The target is a carrier domain-containing protein from Streptomyces.

Target sequence: MAERLLAEIWEELLGVTGVGAGDDFFALGGHSLLATRLTGRIAARIGTRVPLRLVFEHPVLADLAQHLPASDSWASSEAIPRVQRVRGRIGR

Starting binder: MSKRERRNRKIAKILVAILENPKDKKILKKLLKKKDYKKMFKVIKKLAKRYSPNISEADIKEIFLAAIVYLELEIEFEKANQ

This is the structural model for those sequences.
């Protein structure tokens, strides 16, 4: 299940905490440069390129996770909660 | 949807459209390999204005920087798989 790994990457890139599976990358403050970095971070973790278009077409975390290739990196045992969290800044 | 979110989605669509055009991507990639950032910026500006004639300079700069990062990642990935 790729959702936990994506949530970790999104939290780091967006500077937020409590990312849920129903969250939208752009609604959380994502933009083109961060989307490009996101594809790079995913590719580094799974060893496979991720087209930038996938982030645009599937900006909701759960949806994006469903379109990523299977990998040993997704071997986490649990999906993450759908419920949105109160957002805080990481490192503040 | 906020105005900032709407802007960010629009800019992302333009960036994807530029990078998915094989001729434009090839030109930009060649310029990046030559480190010809001035010409690369001029090309990005022309392409971005084709999609959004009223696009701001700040938005063009964002597309330019994102294109650089994207193409560098692609080049790096290609080297790793050669």
């Amino acid at each position: 299940m790729a959702e936990r790994l994506l949530a970790e990457i999104w939290e780091e890139l967006l500077g937020v905490t409590g990312v849920g599976a129903g969250d939208d990358f752009f609604a959380l403050g994502g933009h083109s440069l961060l989307a490009t970095r996101l594809t790079g971070r995913i590719a580094a973790r799974i060893g496979t390129r991720v087209p930038l278009r996938l982030v645009f077409e599937h900006p909701v975390l759960a949806d994006l996770a469903q379109h990523l290739p299977a990998s040993d990196s997704w071997a986490s045992s649990e999906a993450i909660p759908r419920v949105q969290r109160v957002r805080g800044r990481i490192g503040r | 949807m906020s105005k900032r979110e709407r802007r960010n989605r629009k800019i992302a669509k333009i960036l994807v459209a530029i990078l998915e055009n094989p001729k434009d991507k090839k030109i930009l990639k060649k310029l990046l390999k030559k480190k010809d950032y001035k010409k690369m910026f001029k090309v990005i500006k022309k392409l971005a204005k084709r999609y959004s004639p009223n696009i701001s300079e700040a938005d063009i700069k964002e597309i330019f920087l994102a294109a650089i990062v994207y193409l560098e990642l692609e080049i790096e990935f290609e080297k790793a798989n050669q």

All structures and outcomes here are computed predictions, and none has been confirmed by experiment.

Problem: The starting binder is the first parent. Its N8, in helix 1, hydrogen-bonds to the target's G30 backbone and touches H31, while its K25 lies near the like-charged target R49. Is N8K/K25R predicted to bind more tightly or more loosely?

Solution: Far more loosely. K8 keeps the H31 contact without the hydrogen bond, R25 finds no lasting partner, and binder E5 and R9 leave target F26. A loosened helix 1 probably contributes.

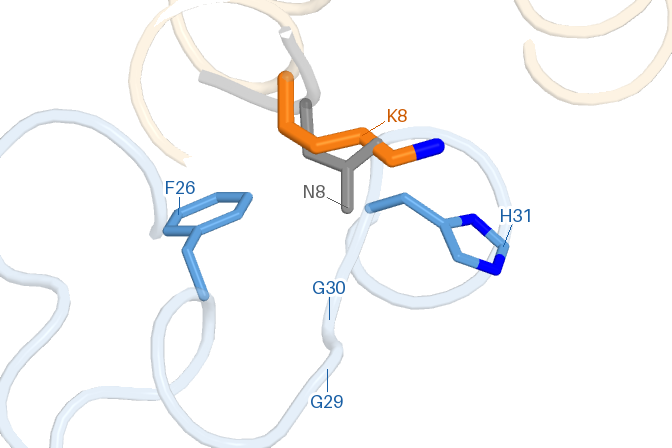
N8K beside target G30 and H31, with the old side chain gray, the new one orange and target residues blue. Throughout, dashed lines are the polar contacts of just the one model drawn; the description keeps to bonds found in a majority of the models.

Problem: Binder L73, in helix 4, rests against target T36 and G40. If N8S/L73E replaced it along with the hydrogen-bonding N8, would predicted binding suffer?

Solution: Yes, it would. S8 loses the bond to target G30, and E73 only grazes the surface. Binder R4 gains a bond to the target's F26 backbone, apparently too little to compensate.

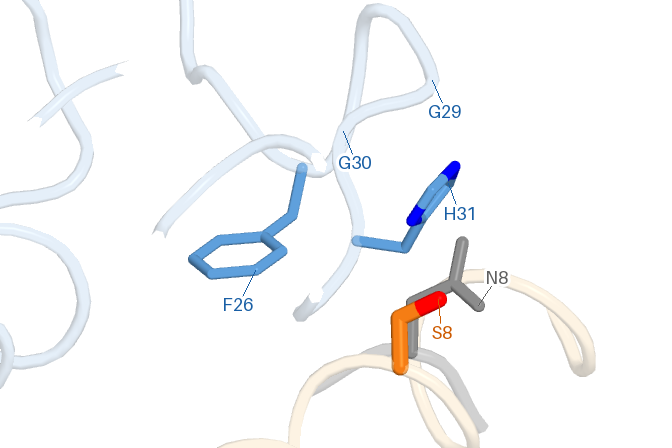
N8S beside target G30 and H31.

Problem: Binder L15 touches target L52, and binder A66 sits against target S32 and L33. Characterise the predicted outcome of L15S/A66Y.

Solution: Greatly impaired binding. The binder cannot be placed reliably, so its contacts are unknown. Tyrosine may overfill the space at 66, while serine may weaken the nonpolar contact at 15.

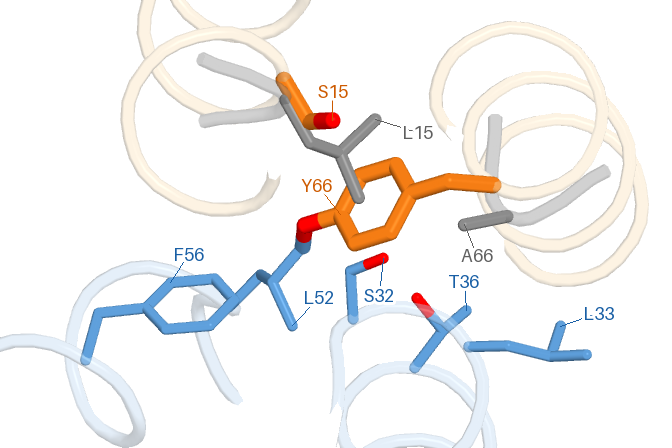
L15S/A66Y with target S32, L33 and L52.

Problem: Binder L65 grazes target L33. Binder Y70 contacts target T36 and L52 and hydrogen-bonds to R49. Is L65V/Y70E modelled as tighter or looser than the parent?

Solution: Neither; predicted affinity is similar, and the parent stays. V65 settles against target L33, while E70 leaves L52 and forms a salt bridge with R49. Gains and losses may cancel.

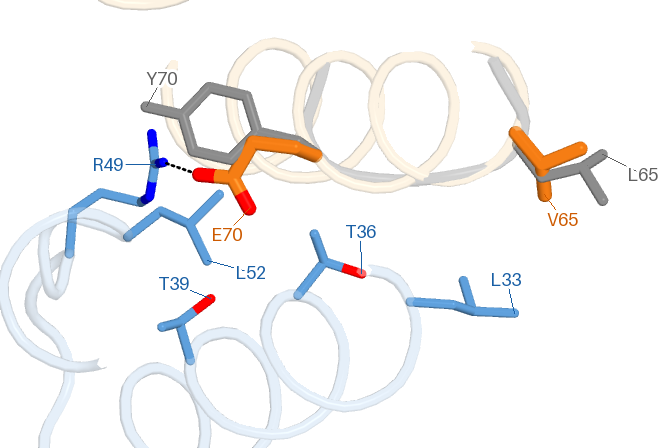
L65V/Y70E with target L33, R49 and L52.

Problem: Binder F77 lies along the target's G47, T48 and R49 loop. If Y70Q/F77W changed both it and the tyrosine touching target L52, would computed binding suffer?

Solution: No, it would hold roughly steady, and the parent stays. W77 covers the same loop, suggesting that another ring can serve. Q70 trades target L52 and R49 for a hydrogen bond to T39.

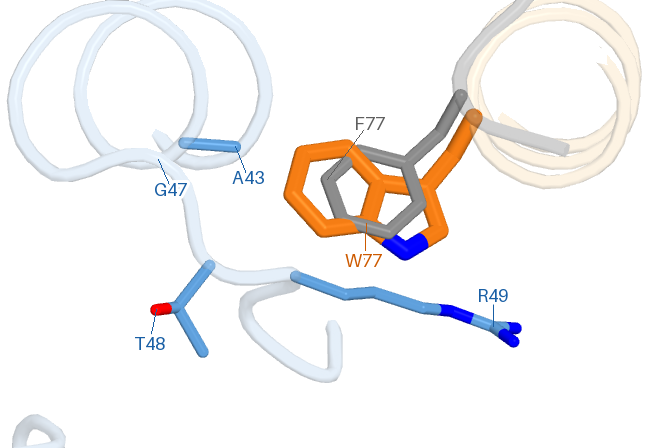
F77W beside target G47, T48 and R49.

Problem: Binder L73 still meets target T36 and G40, and binder F77 covers the loop. Characterise the predicted outcome of L73F/F77Y.

Solution: Impaired binding. F73 leaves target T36 and reaches A43 and R49, while Y77 loses G47. The larger side chains may fit poorly together.

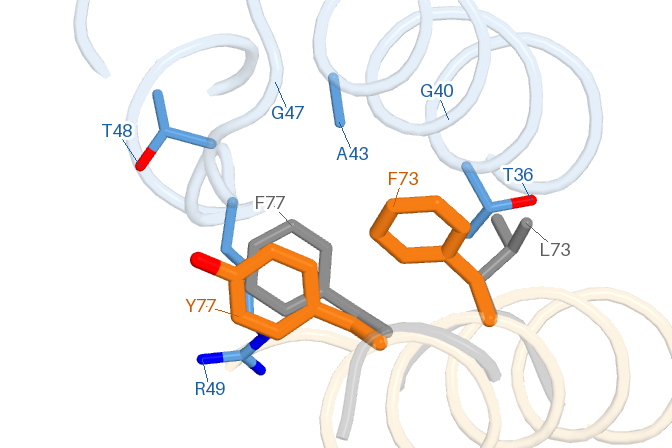
L73F/F77Y with target T36, G40, G47 and R49.

Problem: Binder R9 forms a salt bridge with target D24 and touches F26, while binder K13 leans on target F56. Is R9F/K13S expected to bind more tightly or more loosely?

Solution: Far more loosely. Both new residues touch target F56, but the salt bridge goes, and binder positions 5, 9 and 12 all lose target F26. Uncovering that ring is probably costly.

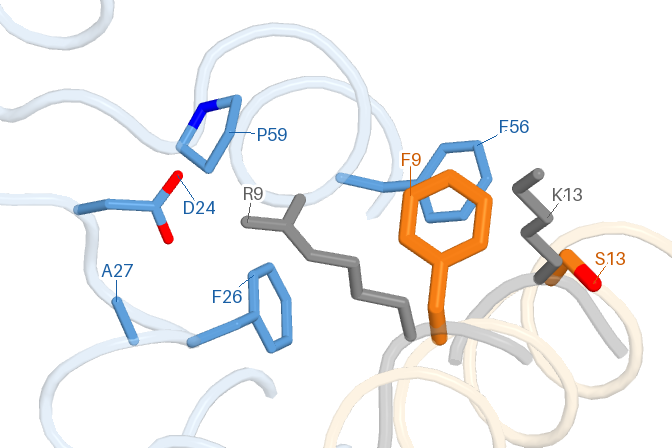
R9F/K13S with target D24, F26 and F56.

Problem: Binder L19 brushes target L52, and binder A66 faces target S32 and L33. Would L19R/A66K hurt predicted binding?

Solution: Yes, severely. No dependable bound arrangement emerges to explain it, though a long, charged lysine plausibly cannot fit where alanine sits.

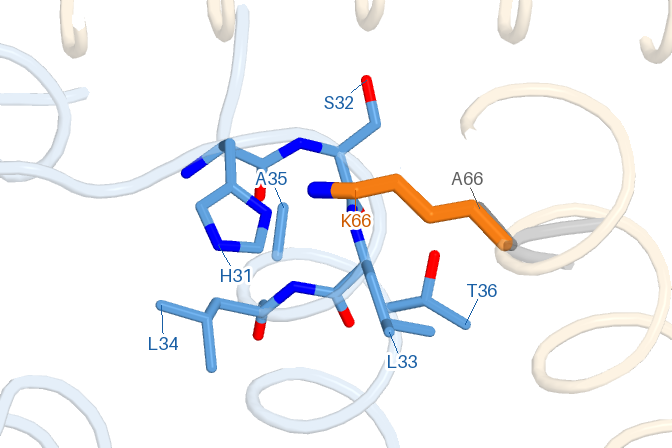
A66K, with the variant overlaid on the parent's pose, near target S32 and L33.

Problem: Binder E20 lies against target R53 and pairs with its charge, while A66 offers target S32 and L33 a methyl group. Characterise the predicted outcome of E20D/A66S.

Solution: Improved binding, and both replacements enter the parent. D20 keeps the salt bridge, and S66 hydrogen-bonds to the target's L33 backbone. Binder Y70 also bonds to the target's L52 backbone. A small hydroxyl group seems suited to position 66, although neither replacement is tested alone.

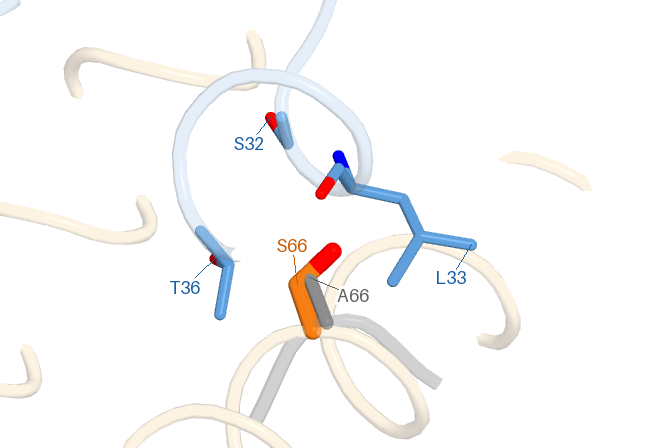
A66S beside target S32, L33 and T36.

Problem: Binder K13 rests on target F56, and binder E62 now skims target H31, S32 and L33. Is K13V/E62D predicted to be tighter or looser?

Solution: Much looser. V13 has no stable contact, D62 only brushes target S32, and binder Y70 loses its backbone bond. The shorter side chains may lack the necessary reach.

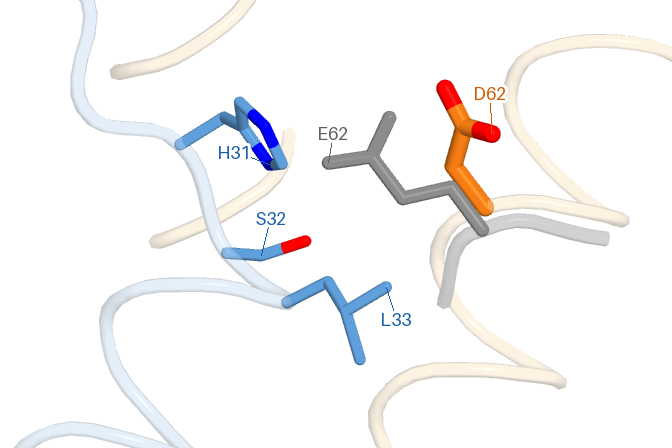
E62D beside target H31, S32 and L33.

Problem: Binder L65 grazes target L33, while Y70 touches target T36 and L52 and bonds to the latter's backbone. Would modelled binding suffer with L65A/Y70K?

Solution: Yes, it would. A65 remains peripheral, and K70 leaves target L52 to bond with T39 and the V50 backbone. Since glutamate and glutamine also lose L52 in tolerated variants, the cost may come from positive charge near target R49 or from shrinking residue 65.

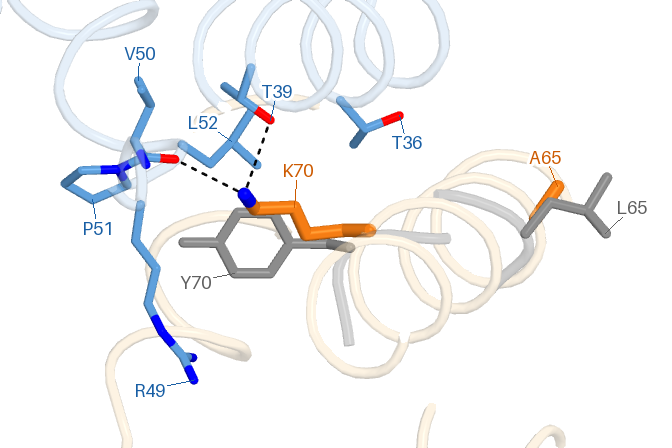
L65A/Y70K with target T39, R49, V50 and L52.

Problem: Binder E5 touches target F26 and A27 but sits near the similarly negative D24. Binder L73 contacts target G40. Characterise the predicted outcome of E5Y/L73Q.

Solution: Improved binding, and both replacements are kept. Y5 hydrogen-bonds to target D24 while retaining F26 and A27, and Q73 bonds to the target's T36 backbone. Binder R9 shifts from D24 to target F56. Relief of charge repulsion is a likely contributor.

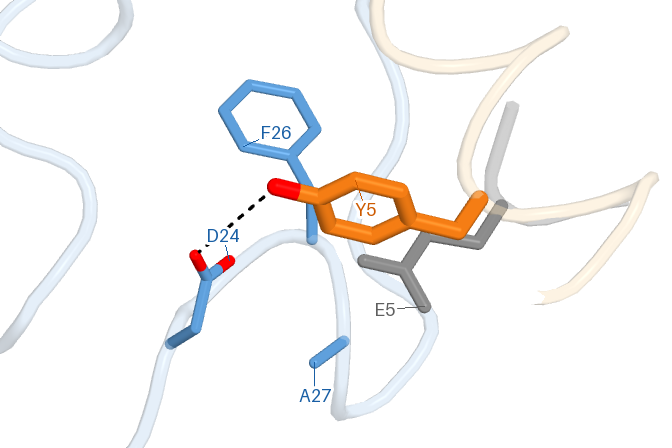
E5Y beside target D24, F26 and A27.

Problem: Binder L65 has only slight contact with target L33, and Q73 bonds to the target's T36 backbone. Is L65I/Q73L computed to be tighter or looser?

Solution: Neither; it roughly matches the parent, which stays. I65 meets target L33, and L73 returns to G40. This suggests that Y5 drives the preceding gain, unless I65 masks a loss.

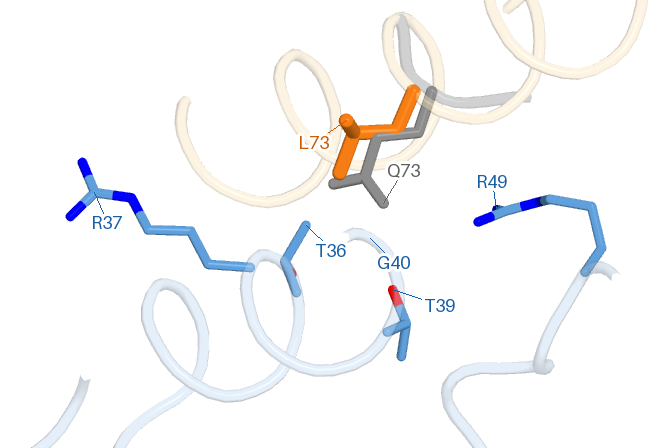
Q73L beside target T36 and G40.

Problem: Binder N8 bonds to the target's G30 backbone, and binder S66 to target S32 and the L33 backbone. Would N8R/S66T hurt predicted binding?

Solution: Yes, greatly. R8 keeps its bond and adds one to the target's F26 backbone, but T66 and binder E62 lose their hydrogen bonds. Threonine's extra methyl group may crowd this site.

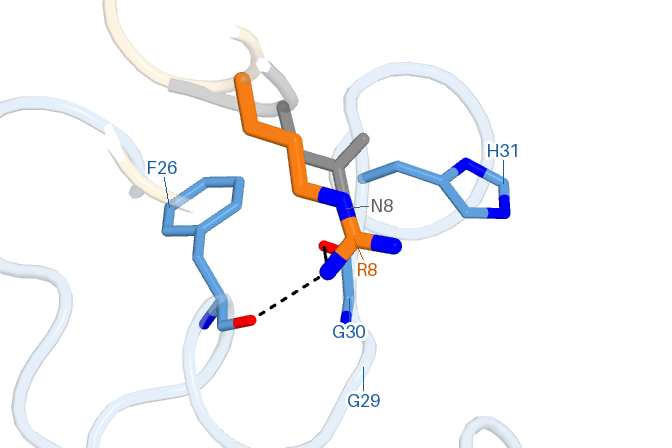
N8R beside target F26, G29, G30 and H31.

Problem: Binder S66 hydrogen-bonds to target S32 and L33, and binder Q73 to target T36. Characterise the predicted outcome of S66T/Q73G.

Solution: Greatly impaired binding. T66 bonds to target S32 but not the L33 backbone, and G73 makes no sustained contact. Both threonine variants lose that backbone bond, which suggests it matters, though neither isolates it.

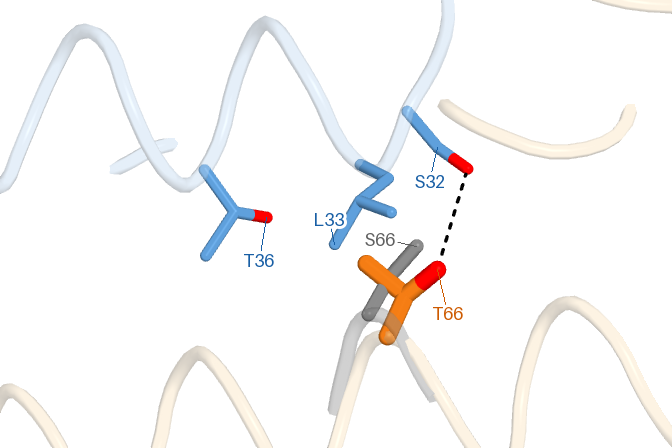
S66T beside target S32, L33 and T36.

Problem: Binder A12 touches target F26 and F56, and binder V16 meets target L52, R53 and F56. Is A12L/V16I predicted to be tighter or looser?

Solution: Tighter, and it becomes the parent. L12 keeps both rings and also reaches target S32, A35 and L52, while I16 retains valine's partners. The added bulk probably fills a largely hydrophobic hollow.

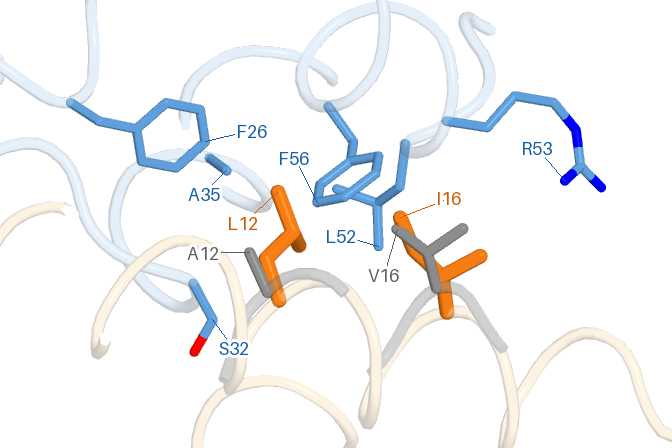
A12L/V16I with target F26, A35, L52 and F56.

Problem: Binder R9 touches target F26 and F56 and bonds to the F56 backbone, while binder L12 contacts both rings and their neighbours. Would computed binding suffer with R9E/L12A?

Solution: Yes, badly, so the parent stays. E9 disengages, and A12 retains only target F56. Lost packing and a negative charge near target D24 could both contribute.

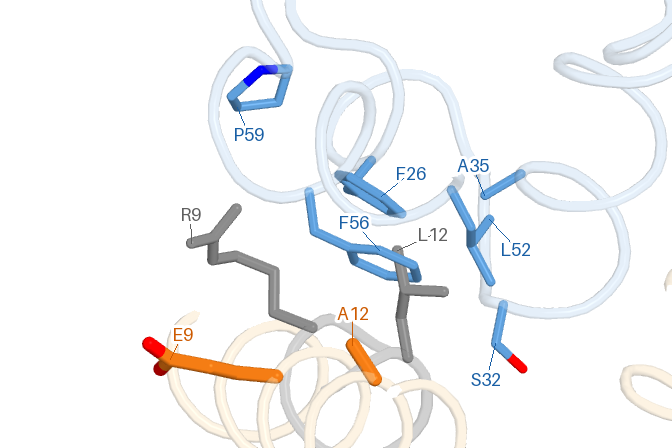
R9E/L12A with target F26, L52 and F56.

The best design carries E5Y/A12L/V16I/E20D/A66S/L73Q and is predicted to bind far better than the start, with a confidently modelled interface.

Final binder: MSKRYRRNRKILKILIAILDNPKDKKILKKLLKKKDYKKMFKVIKKLAKRYSPNISEADIKEIFLSAIVYLEQEIEFEKANQ

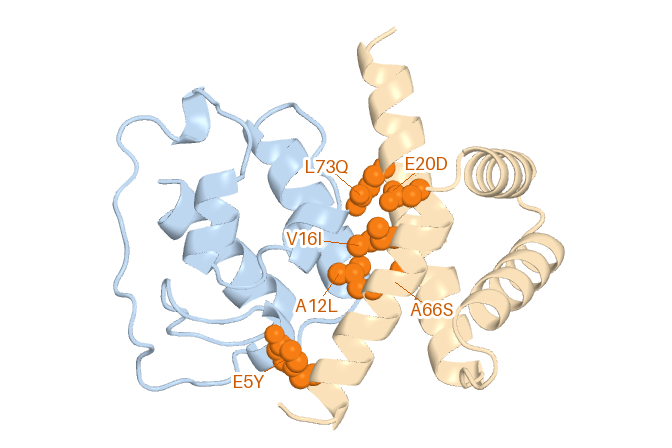
The final complex, with the target pale blue, the binder pale orange and side chains that differ from the start as orange spheres.

On binder helix 1, the predictions favor nonpolar L12, L15 and I16 over the target's F26, L52 and F56 patch. Around them, they favor an uncharged aromatic donor at 5 facing target D24, asparagine at 8 for the target's G30 backbone, long R9 and K13 side chains against target F56, and an acid at 20 for target R53.

On helix 4, they favor E62 and a small S66 bonding around target S32 and L33, with E74 and an aromatic residue at 77 meeting the target's R49 loop. Binder positions 65, 70 and 73 allow some variety. Because replacements come in pairs, individual blame is uncertain, but the predictions argue against anything bulkier than serine at 66, acids near target D24, lysine at 70, shortening 13 and 62, and glutamate, phenylalanine or glycine at 73.